Mutating an antibody Fv against a Pararhizobium response regulator

The site on this response regulator, from an unclassified Pararhizobium, posed a problem of mixed chemistry. Its helices carried aliphatic and aromatic side chains close to glutamates, so a binder had to cover oily surface without leaving carboxylates stripped of water and unpaired. Nothing was measured in a laboratory: all structures were predicted, and each effect was judged from the computed interface.

The target, possibly one domain of the protein, was: MSALNTPATFQSVLVLEDNFLIALEAEYILTSLGVETVHIASTIDEAMVIVDQHGLDFALLDVQLGNDNSFAFAALLKERGIPFGFCSGYGDGVSAPAALGNVPKISKPFDQQSFANALESIRDGA

The starting Fv was: VH: QVQLVQSGAEVKKPGASVKVSCKASGYTFTAESLHWVRQAPGQRLEWMGWIVPNSGTKRYSQKFQDRVTITRDTSTTTAYMELSSLRSEDTAVYYCALLRLDFGEYYLDIWGQGTMVTVSS VL: DIVMTQSPDSLAVSLGERATINCKSSQSLYSSAYGKNNLAWYQQKPGQPPNLLIYWASTRASGVPDRFSGSGSGTDFTLTISSLQAEDVAVYYCHQGYSLPLTFGGGTKVEIK

This is the structural model for those sequences.
Amino acid sequence: MSALNTPATFQSVLVLEDNFLIALEAEYILTSLGVETVHIASTIDEAMVIVDQHGLDFALLDVQLGNDNSFAFAALLKERGIPFGFCSGYGDGVSAPAALGNVPKISKPFDQQSFANALESIRDGA
Amino acid sequence: QVQLVQSGAEVKKPGASVKVSCKASGYTFTAESLHWVRQAPGQRLEWMGWIVPNSGTKRYSQKFQDRVTITRDTSTTTAYMELSSLRSEDTAVYYCALLRLDFGEYYLDIWGQGTMVTVSS
Amino acid sequence: DIVMTQSPDSLAVSLGERATINCKSSQSLYSSAYGKNNLAWYQQKPGQPPNLLIYWASTRASGVPDRFSGSGSGTDFTLTISSLQAEDVAVYYCHQGYSLPLTFGGGTKVEIK
């Protein structure tokens, strides 16, 4: 039996990731966890269009996007009340600004348990 | 073993459309993405788009997005690529290919035999 | 788009000798998620689809003879055929799987000298 009064699944999730293979793995895992709609953006510009056009329950943000990072975009999501988490790969040493608060992180490569833990952390911290 | 079998060669006039089919045989048509790639005579391979058969999620190359439509029929394990407003420069062999996730490989490792599409007046 | 540049365009090599093909990408192919470079090498013979040789820059695909090896990182990659065989006459393509659109090199035709 699921927990009382907890929604069963997220409905609409953004994945901001410039590596398509990692984005496809994220979509596969999120879909298997019951997410109804997964939006994939490879740039912040694409992500902004998605944010402006859709109600999002959660966003997964790659820390490193080419020569830039996702921290300014994360601050915008926080301002709009959209929950988010970061993902990072090997050797990513960049720490999120303290102003973003305590934000879930997922190590790449992904697995289903890491995603499930991150989603639960977002739900519980709401 | 997984095989991709494509529809036969086609000859089209400029302005027409072509729809190429790609049938998967074997038992896995669930989690992978299926990609369409073309190759004009003597030219490099050119990616056109992909579809995830389970969800129907798709992405097109910006070059083709106004003219390409990728669909699938999960009940027949068949994917389709339709290219409209054909021009002579669309003459090419069109391939479907699978990106397999379950093998720890993340490249196009299963390819269809190719479909020659010739566009001439 | 990530531009993939191969050199040379063609290569003639005596049987049993080494063939070396270079590929340069317009940006790094290093995937921090996997700690590896998302570059593959394909062999294509006339009338056939491409055949995967190497993935993750240096990992041989199943069934590929050990005379084929891949090396390199970041933006610079190399395919080496240590002892060319008659059946290795083909066009070879590098391919990046890092970002969409997926892109391929212009190809290197390998022939027997």
């Amino acid at each position: 039996m699921s927990a009382l009064n907890t929604p069963a699944t997220f409905q609409s999730v953004l994945v901001l990731e410039d590596n398509f293979l990692i984005a496809l793995e994220a979509e596969y895992i999120l879909t298997s966890l019951g997410v109804e709609t997964v939006h994939i953006a490879s740039t912040i510009d694409e992500a902004m269009v998605i944010v402006d056009q859709h109600g999002l329950d959660f966003a997964l943000l790659d820390v490193q996007l080419g020569n830039d990072n996702s921290f300014a975009f994360a601050a915008l999501l926080k301002e709009r009340g959209i929950p988010f988490g970061f993902c990072s790969g090997y050797g990513d040493g960049v720490s999120a600004p303290a102003a973003l608060g305590n934000v879930p992180k997922i190590s790449k490569p992904f697995d289903q348990q890491s995603f499930a833990n991150a989603l639960e952390s977002i739900r519980d911290g709401a | 073993q997984v095989q991709l079998v494509q529809s036969g060669a086609e000859v089209k006039k400029p302005g027409a459309s072509v729809k190429v089919s790609c049938k998967a045989s074997g038992y896995t048509f669930t989690a992978e993405s299926l990609h369409w790639v073309r190759q004009a005579p003597g030219q490099r391979l050119e990616w056109m788009g992909w579809i995830v058969p389970n969800s129907g999620t798709k992405r097109y190359s910006q070059k083709f997005q106004d003219r390409v439509t990728i669909t699938r029929d999960t009940s027949t394990t068949t994917a389709y690529m339709e290219l409209s407003s054909l021009r002579s420069e669309d003459t090419a062999v069109y391939y479907c290919a699978l990106l397999r996730l379950d093998f720890g490989e993340y490249y196009l490792d299963i390819w269809g035999q190719g479909t020659m599409v010739t566009v001439s007046s | 788009d990530i531009v993939m540049t191969q050199s040379p365009d063609s290569l003639a090599v005596s049987l049993g000798e080494r063939a070396t093909i270079n590929c340069k990408s317009s940006q790094s192919l290093y995937s921090s998620a996997y700690g590896k470079n998302n570059l593959a090498w394909y062999q294509q013979k006339p009338g056939q689809p491409p055949n995967l040789l190497i993935y993750w820059a240096s990992t041989r695909a199943s069934g590929v003879p050990d005379r084929f090896s891949g090396s390199g990182s970041g933006t610079d990659f190399t395919l080496t055929i240590s002892s060319l065989q008659a059946e290795d006459v083909a066009v070879y393509y590098c391919h990046q799987g890092y970002s969409l659109p997926l892109t391929f090199g212009g190809g290197t035709k390998v022939e027997i000298k």

Residues were numbered sequentially along each chain rather than by an antibody scheme; those marked VH or VL belong to the binder. Each step was compared with the best design up to that point, called the working design.

Step 1 mutated VL tyrosine 30 to leucine and VL tyrosine 98 to lysine. The starting Fv had no reliable placement on the target, so neither tyrosine had known partners. The variant scored below the start and was dropped. Its placement was also uncertain, leaving the loss unexplained.

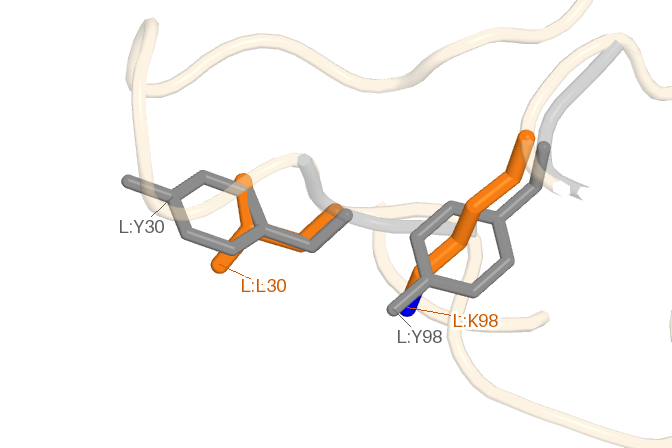
VL tyrosine 30 to leucine and tyrosine 98 to lysine, with the old binder overlaid on the new pose; close-ups show old side chains gray, new ones orange and target residues blue, though none is near enough here. Dashes in these pictures mark polar contacts in a single prediction; the text counts only contacts that most of the models share.

Step 2 changed VL serine 32 to tyrosine in CDR-L1, again with no contacts to assign. Predicted affinity was essentially unchanged, and the serine stayed. The added ring did not settle the docking.

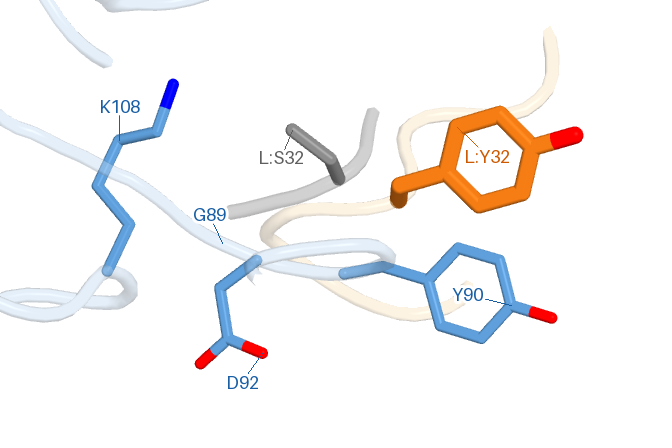
VL serine 32 to tyrosine, with target Gly89, Tyr90, Asp92 and Lys108.

Step 3 took VH leucine 101 to methionine in CDR-H3, where the leucine's partners were likewise unknown. Predicted binding was much stronger, and this became the working design. The complex now had a defined pose, with VH Met101 against target Leu24, Glu25 and Tyr28. An unbranched, flexible chain probably followed this helical surface better than forked leucine could.

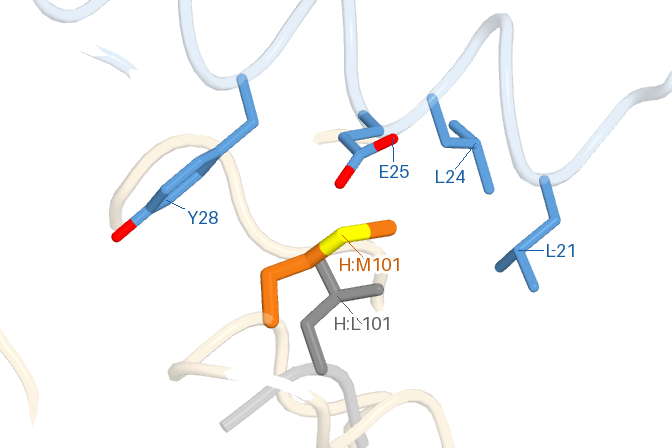
VH leucine 101 to methionine, with target Leu21, Leu24, Glu25 and Tyr28.

Step 4 mutated VL serine 99 to isoleucine in CDR-L3. The serine had only grazed target Phe20. The calculation strongly disfavored the mutation, which was discarded. No dependable pose remained; a bulky, branched side chain may have crowded Phe20 or distorted the loop.

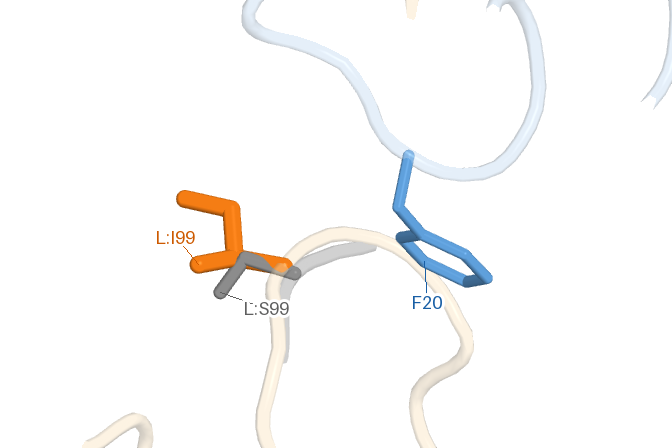
VL serine 99 to isoleucine, overlaid on the earlier pose, with target Phe20.

Step 5 changed VL glycine 97 to alanine, at another CDR-L3 position that brushed target Phe20. The variant scored far below the working design and was set aside. The pose again became uncertain, so no contact accounted for the cost of one methyl group.

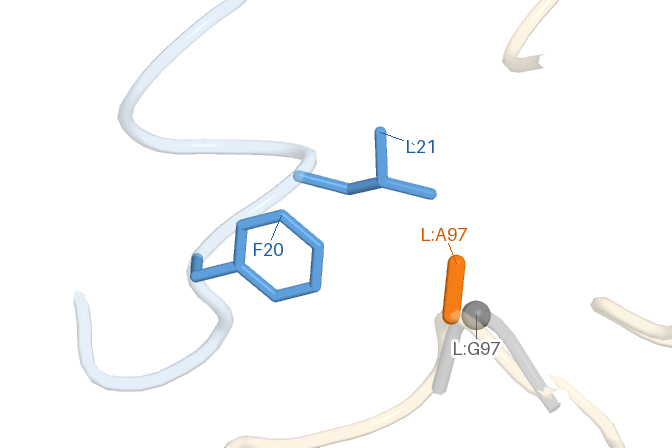
VL glycine 97 to alanine, with target Phe20 and Leu21.

Step 6 mutated VH tyrosine 106 to isoleucine. The tyrosine had rested on target Leu21 and Glu25 and hydrogen-bonded to the latter. Predicted affinity was lower, so it was retained. Isoleucine reached only Leu21, while VH Glu32 left target Tyr28 and VL Tyr34 left Leu21. Tyrosine likely suited this boundary by offering a ring to the leucine and a hydroxyl to the carboxylate.

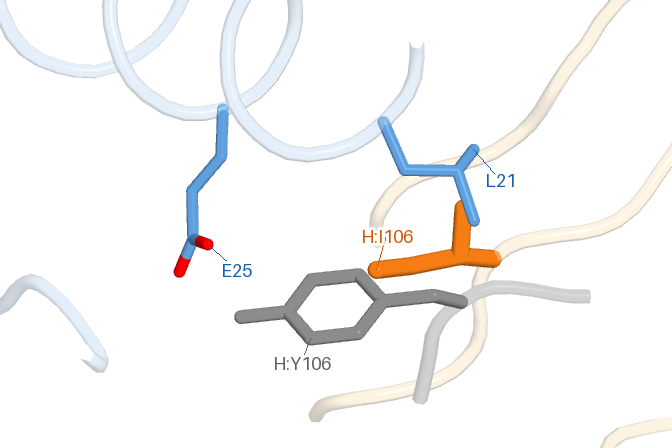
VH tyrosine 106 to isoleucine, with target Leu21 and Glu25.

Step 7 combined VH alanine 31 to lysine with VL glycine 97 to alanine. The alanine had lain against target Tyr28 and Thr31, and the glycine lightly against Phe20. Predicted binding was weaker, and neither mutation was kept. VH Lys31 retained only Tyr28, and VL Ala97 skimmed Phe20 and Leu21. VH Trp50 gained Phe20, but the two neighboring contacts lost in step 6 disappeared again. The drop was milder than with VL Ala97 alone, so the lysine was not evidently harmful.

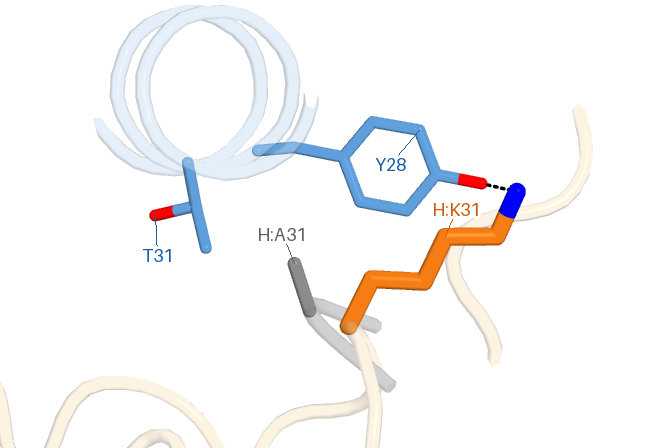
VH alanine 31 to lysine, with target Tyr28 and Thr31.

Step 8 paired VH serine 55 to phenylalanine with VL glycine 35 to threonine. The serine had hydrogen-bonded to target Glu27; the glycine had no lasting contact. The variant was expected to be a weaker binder and was not pursued. VH Phe55 met target Tyr28 and Thr31, VL Thr35 met Tyr90, and further contacts formed with Phe20 and Asp92. However, Glu27 lost both the serine's hydrogen bond and its packing with VH Val52, which may have outweighed those gains.

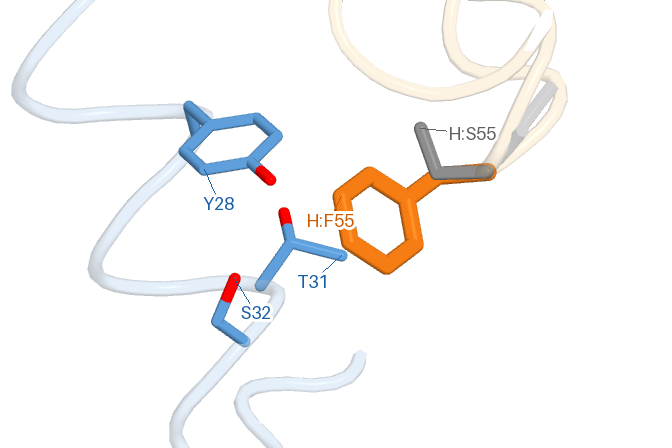
VH serine 55 to phenylalanine, with the old binder overlaid on the new pose, and target Tyr28, Thr31 and Ser32.

Step 9 mutated VL glycine 97 to methionine and VL leucine 100 to glutamate. The leucine had pressed on target Phe20, which the glycine only brushed. Predicted affinity was much higher, and both mutations entered the working design. VL Met97 now lay against Phe20, while VL Glu100 scarcely reached it. VH His35 and VH Trp50 also closed on that ring, and the tryptophan gained target Ile40, although VH Glu32 left Tyr28. Phe20 appeared better enclosed between the chains, but neither mutation could be credited separately.

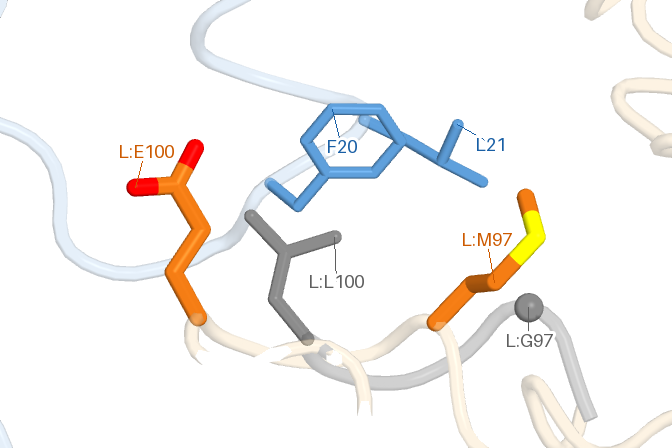
VL glycine 97 to methionine and leucine 100 to glutamate, with target Phe20 and Leu21.

Step 10 changed VH glutamate 105 to valine, at a CDR-H3 position with no persistent target contact. The variant scored level with the working design, and the glutamate remained. Valine did not engage the target either, which probably explained the indifference.

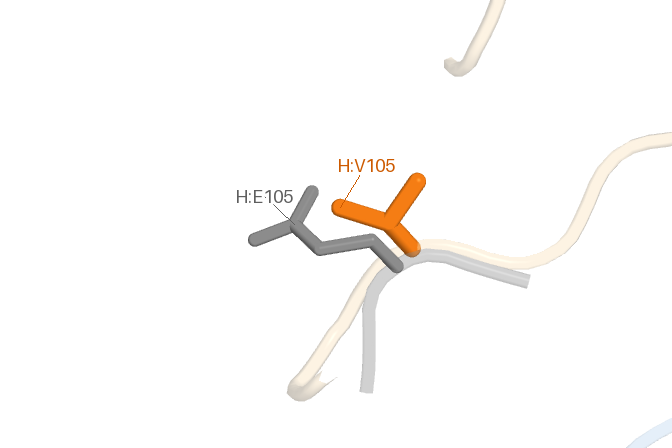
VH glutamate 105 to valine, with no target residue near enough to draw.

Step 11 joined VL alanine 33 to aspartate with VL tyrosine 98 to glutamine. The alanine had sat against target Ile22 and Lys108, and the tyrosine's backbone had hydrogen-bonded to that of Phe20. Predicted binding was far weaker, and the pair was rejected. VL Asp33 kept the packing and added a salt bridge to Lys108 and a hydrogen bond to Asn19, but approached the like charge of target Glu17. VL Gln98 made no stable contact, and the VH His35 and Trp50 contacts gained in step 9 vanished. Repulsion, a loosened hold on Phe20, or both could have been responsible.

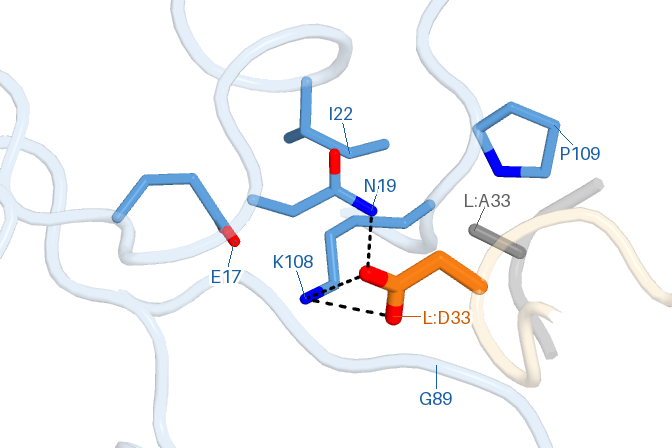
VL alanine 33 to aspartate, with target Glu17, Asn19, Ile22, Gly89, Lys108 and Pro109.

Step 12 mutated VH valine 52 to serine and VL methionine 97 to alanine. The valine had grazed target Leu24 and Glu27, and the methionine had covered part of Phe20. Predicted affinity was about the same, so the working design stood. VH Ser52 just reached Glu27, and VL Ala97 just reached Phe20 and Leu21. VL Glu100 moved onto Phe20 and VH Ser55 onto Thr31, perhaps offsetting lost hydrogen bonds from VH Arg59 to Ser42 and VH Tyr106 to Glu25. Methionine thus seemed dispensable here, and alanine's earlier penalty dependent on context.

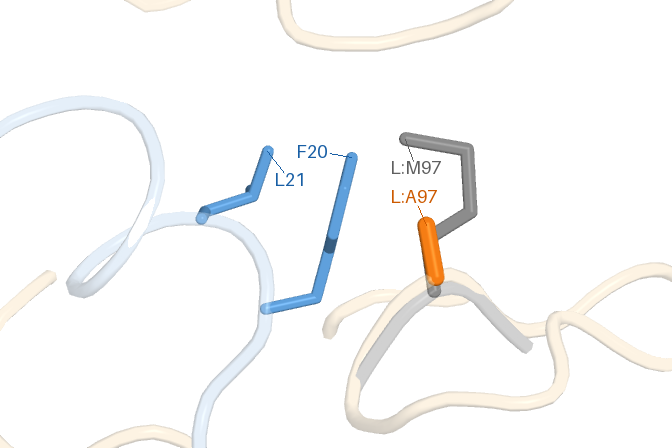
VL methionine 97 to alanine, with target Phe20 and Leu21.

Step 13 combined VH leucine 99 to arginine with VL tyrosine 34 to methionine. The leucine had contacted target Phe20; the tyrosine had covered Leu21 and Ile22 and hydrogen-bonded to Glu25. The calculation disfavored the pair, which was dropped. VH Arg99 only skimmed Phe20, Leu21 and Leu24. VL Met34 preserved the packing but not the hydrogen bond, and the two bonds lost in step 12 broke too. Placing a charge among oily residues and depriving Glu25 of both tyrosine donors were each plausible costs.

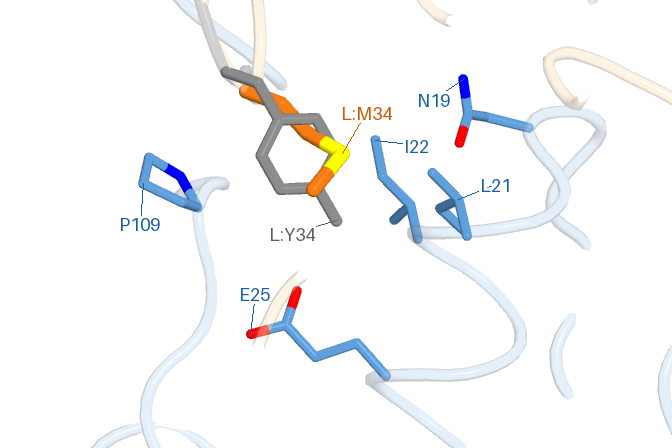
VL tyrosine 34 to methionine, with target Asn19, Leu21, Ile22, Glu25 and Pro109.

Step 14 mutated VH serine 33 to aspartate and VL tryptophan 56 to phenylalanine. These had contacted target Leu24 and Leu21, respectively. The variant was expected to be a much weaker binder and was not adopted. Both contacts survived and VH Asp33 added Tyr28, but its carboxylate lay near target Glu27. The pose shifted, giving CDR-H3 new packing while VH Ser55 and Thr57 lost their hydrogen bonds to Glu27. Repulsion was a likely cause, though the smaller VL ring may have contributed.

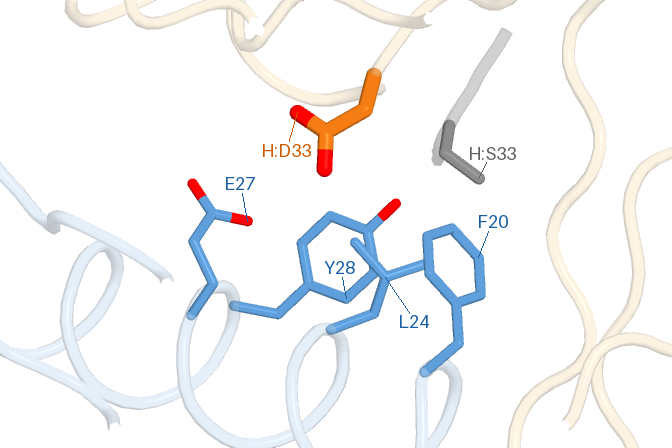
VH serine 33 to aspartate, with target Phe20, Leu24, Glu27 and Tyr28.

The best design overall came from step 9 and carried VH leucine 101 to methionine, VL glycine 97 to methionine and VL leucine 100 to glutamate. It scored far above the start and had a confidently modelled interface.

Its sequence was: VH: QVQLVQSGAEVKKPGASVKVSCKASGYTFTAESLHWVRQAPGQRLEWMGWIVPNSGTKRYSQKFQDRVTITRDTSTTTAYMELSSLRSEDTAVYYCALLRMDFGEYYLDIWGQGTMVTVSS VL: DIVMTQSPDSLAVSLGERATINCKSSQSLYSSAYGKNNLAWYQQKPGQPPNLLIYWASTRASGVPDRFSGSGSGTDFTLTISSLQAEDVAVYYCHQMYSEPLTFGGGTKVEIK

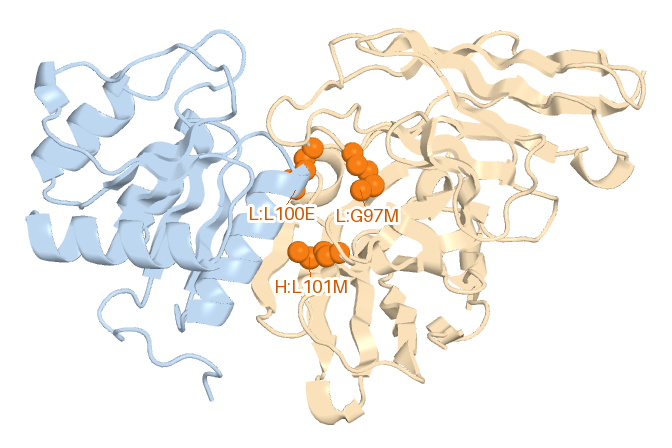
The final complex, with the target pale blue, the binder pale orange and side chains differing from the start as orange spheres.

The predictions favored enclosing target Phe20 with largely nonpolar and aromatic side chains (VH His35, Trp50 and Leu99; VL Met97 and Leu102), supported by a backbone hydrogen bond from VL Tyr98. The clearest single preference was for flexible methionine at VH 101, over target Leu24 and Glu25. Target Leu21 was covered by the rings of VH Tyr106, VL Tyr34 and VL Trp56, and small alanines at VH 31 and VL 33 met target Tyr28 and Ile22. The acidic residues were matched with donors: the two tyrosines for Glu25, VH Ser55 and Thr57 for Glu27, and positively charged VH Arg59 for Glu46. The calculations disfavored isoleucine at VL 99 and VH 106 and, less conclusively because the mutations came in pairs, carboxylates near target Glu17 or Glu27, arginine beside Phe20, and trading a glutamate's hydrogen-bond partner for a nonpolar side chain.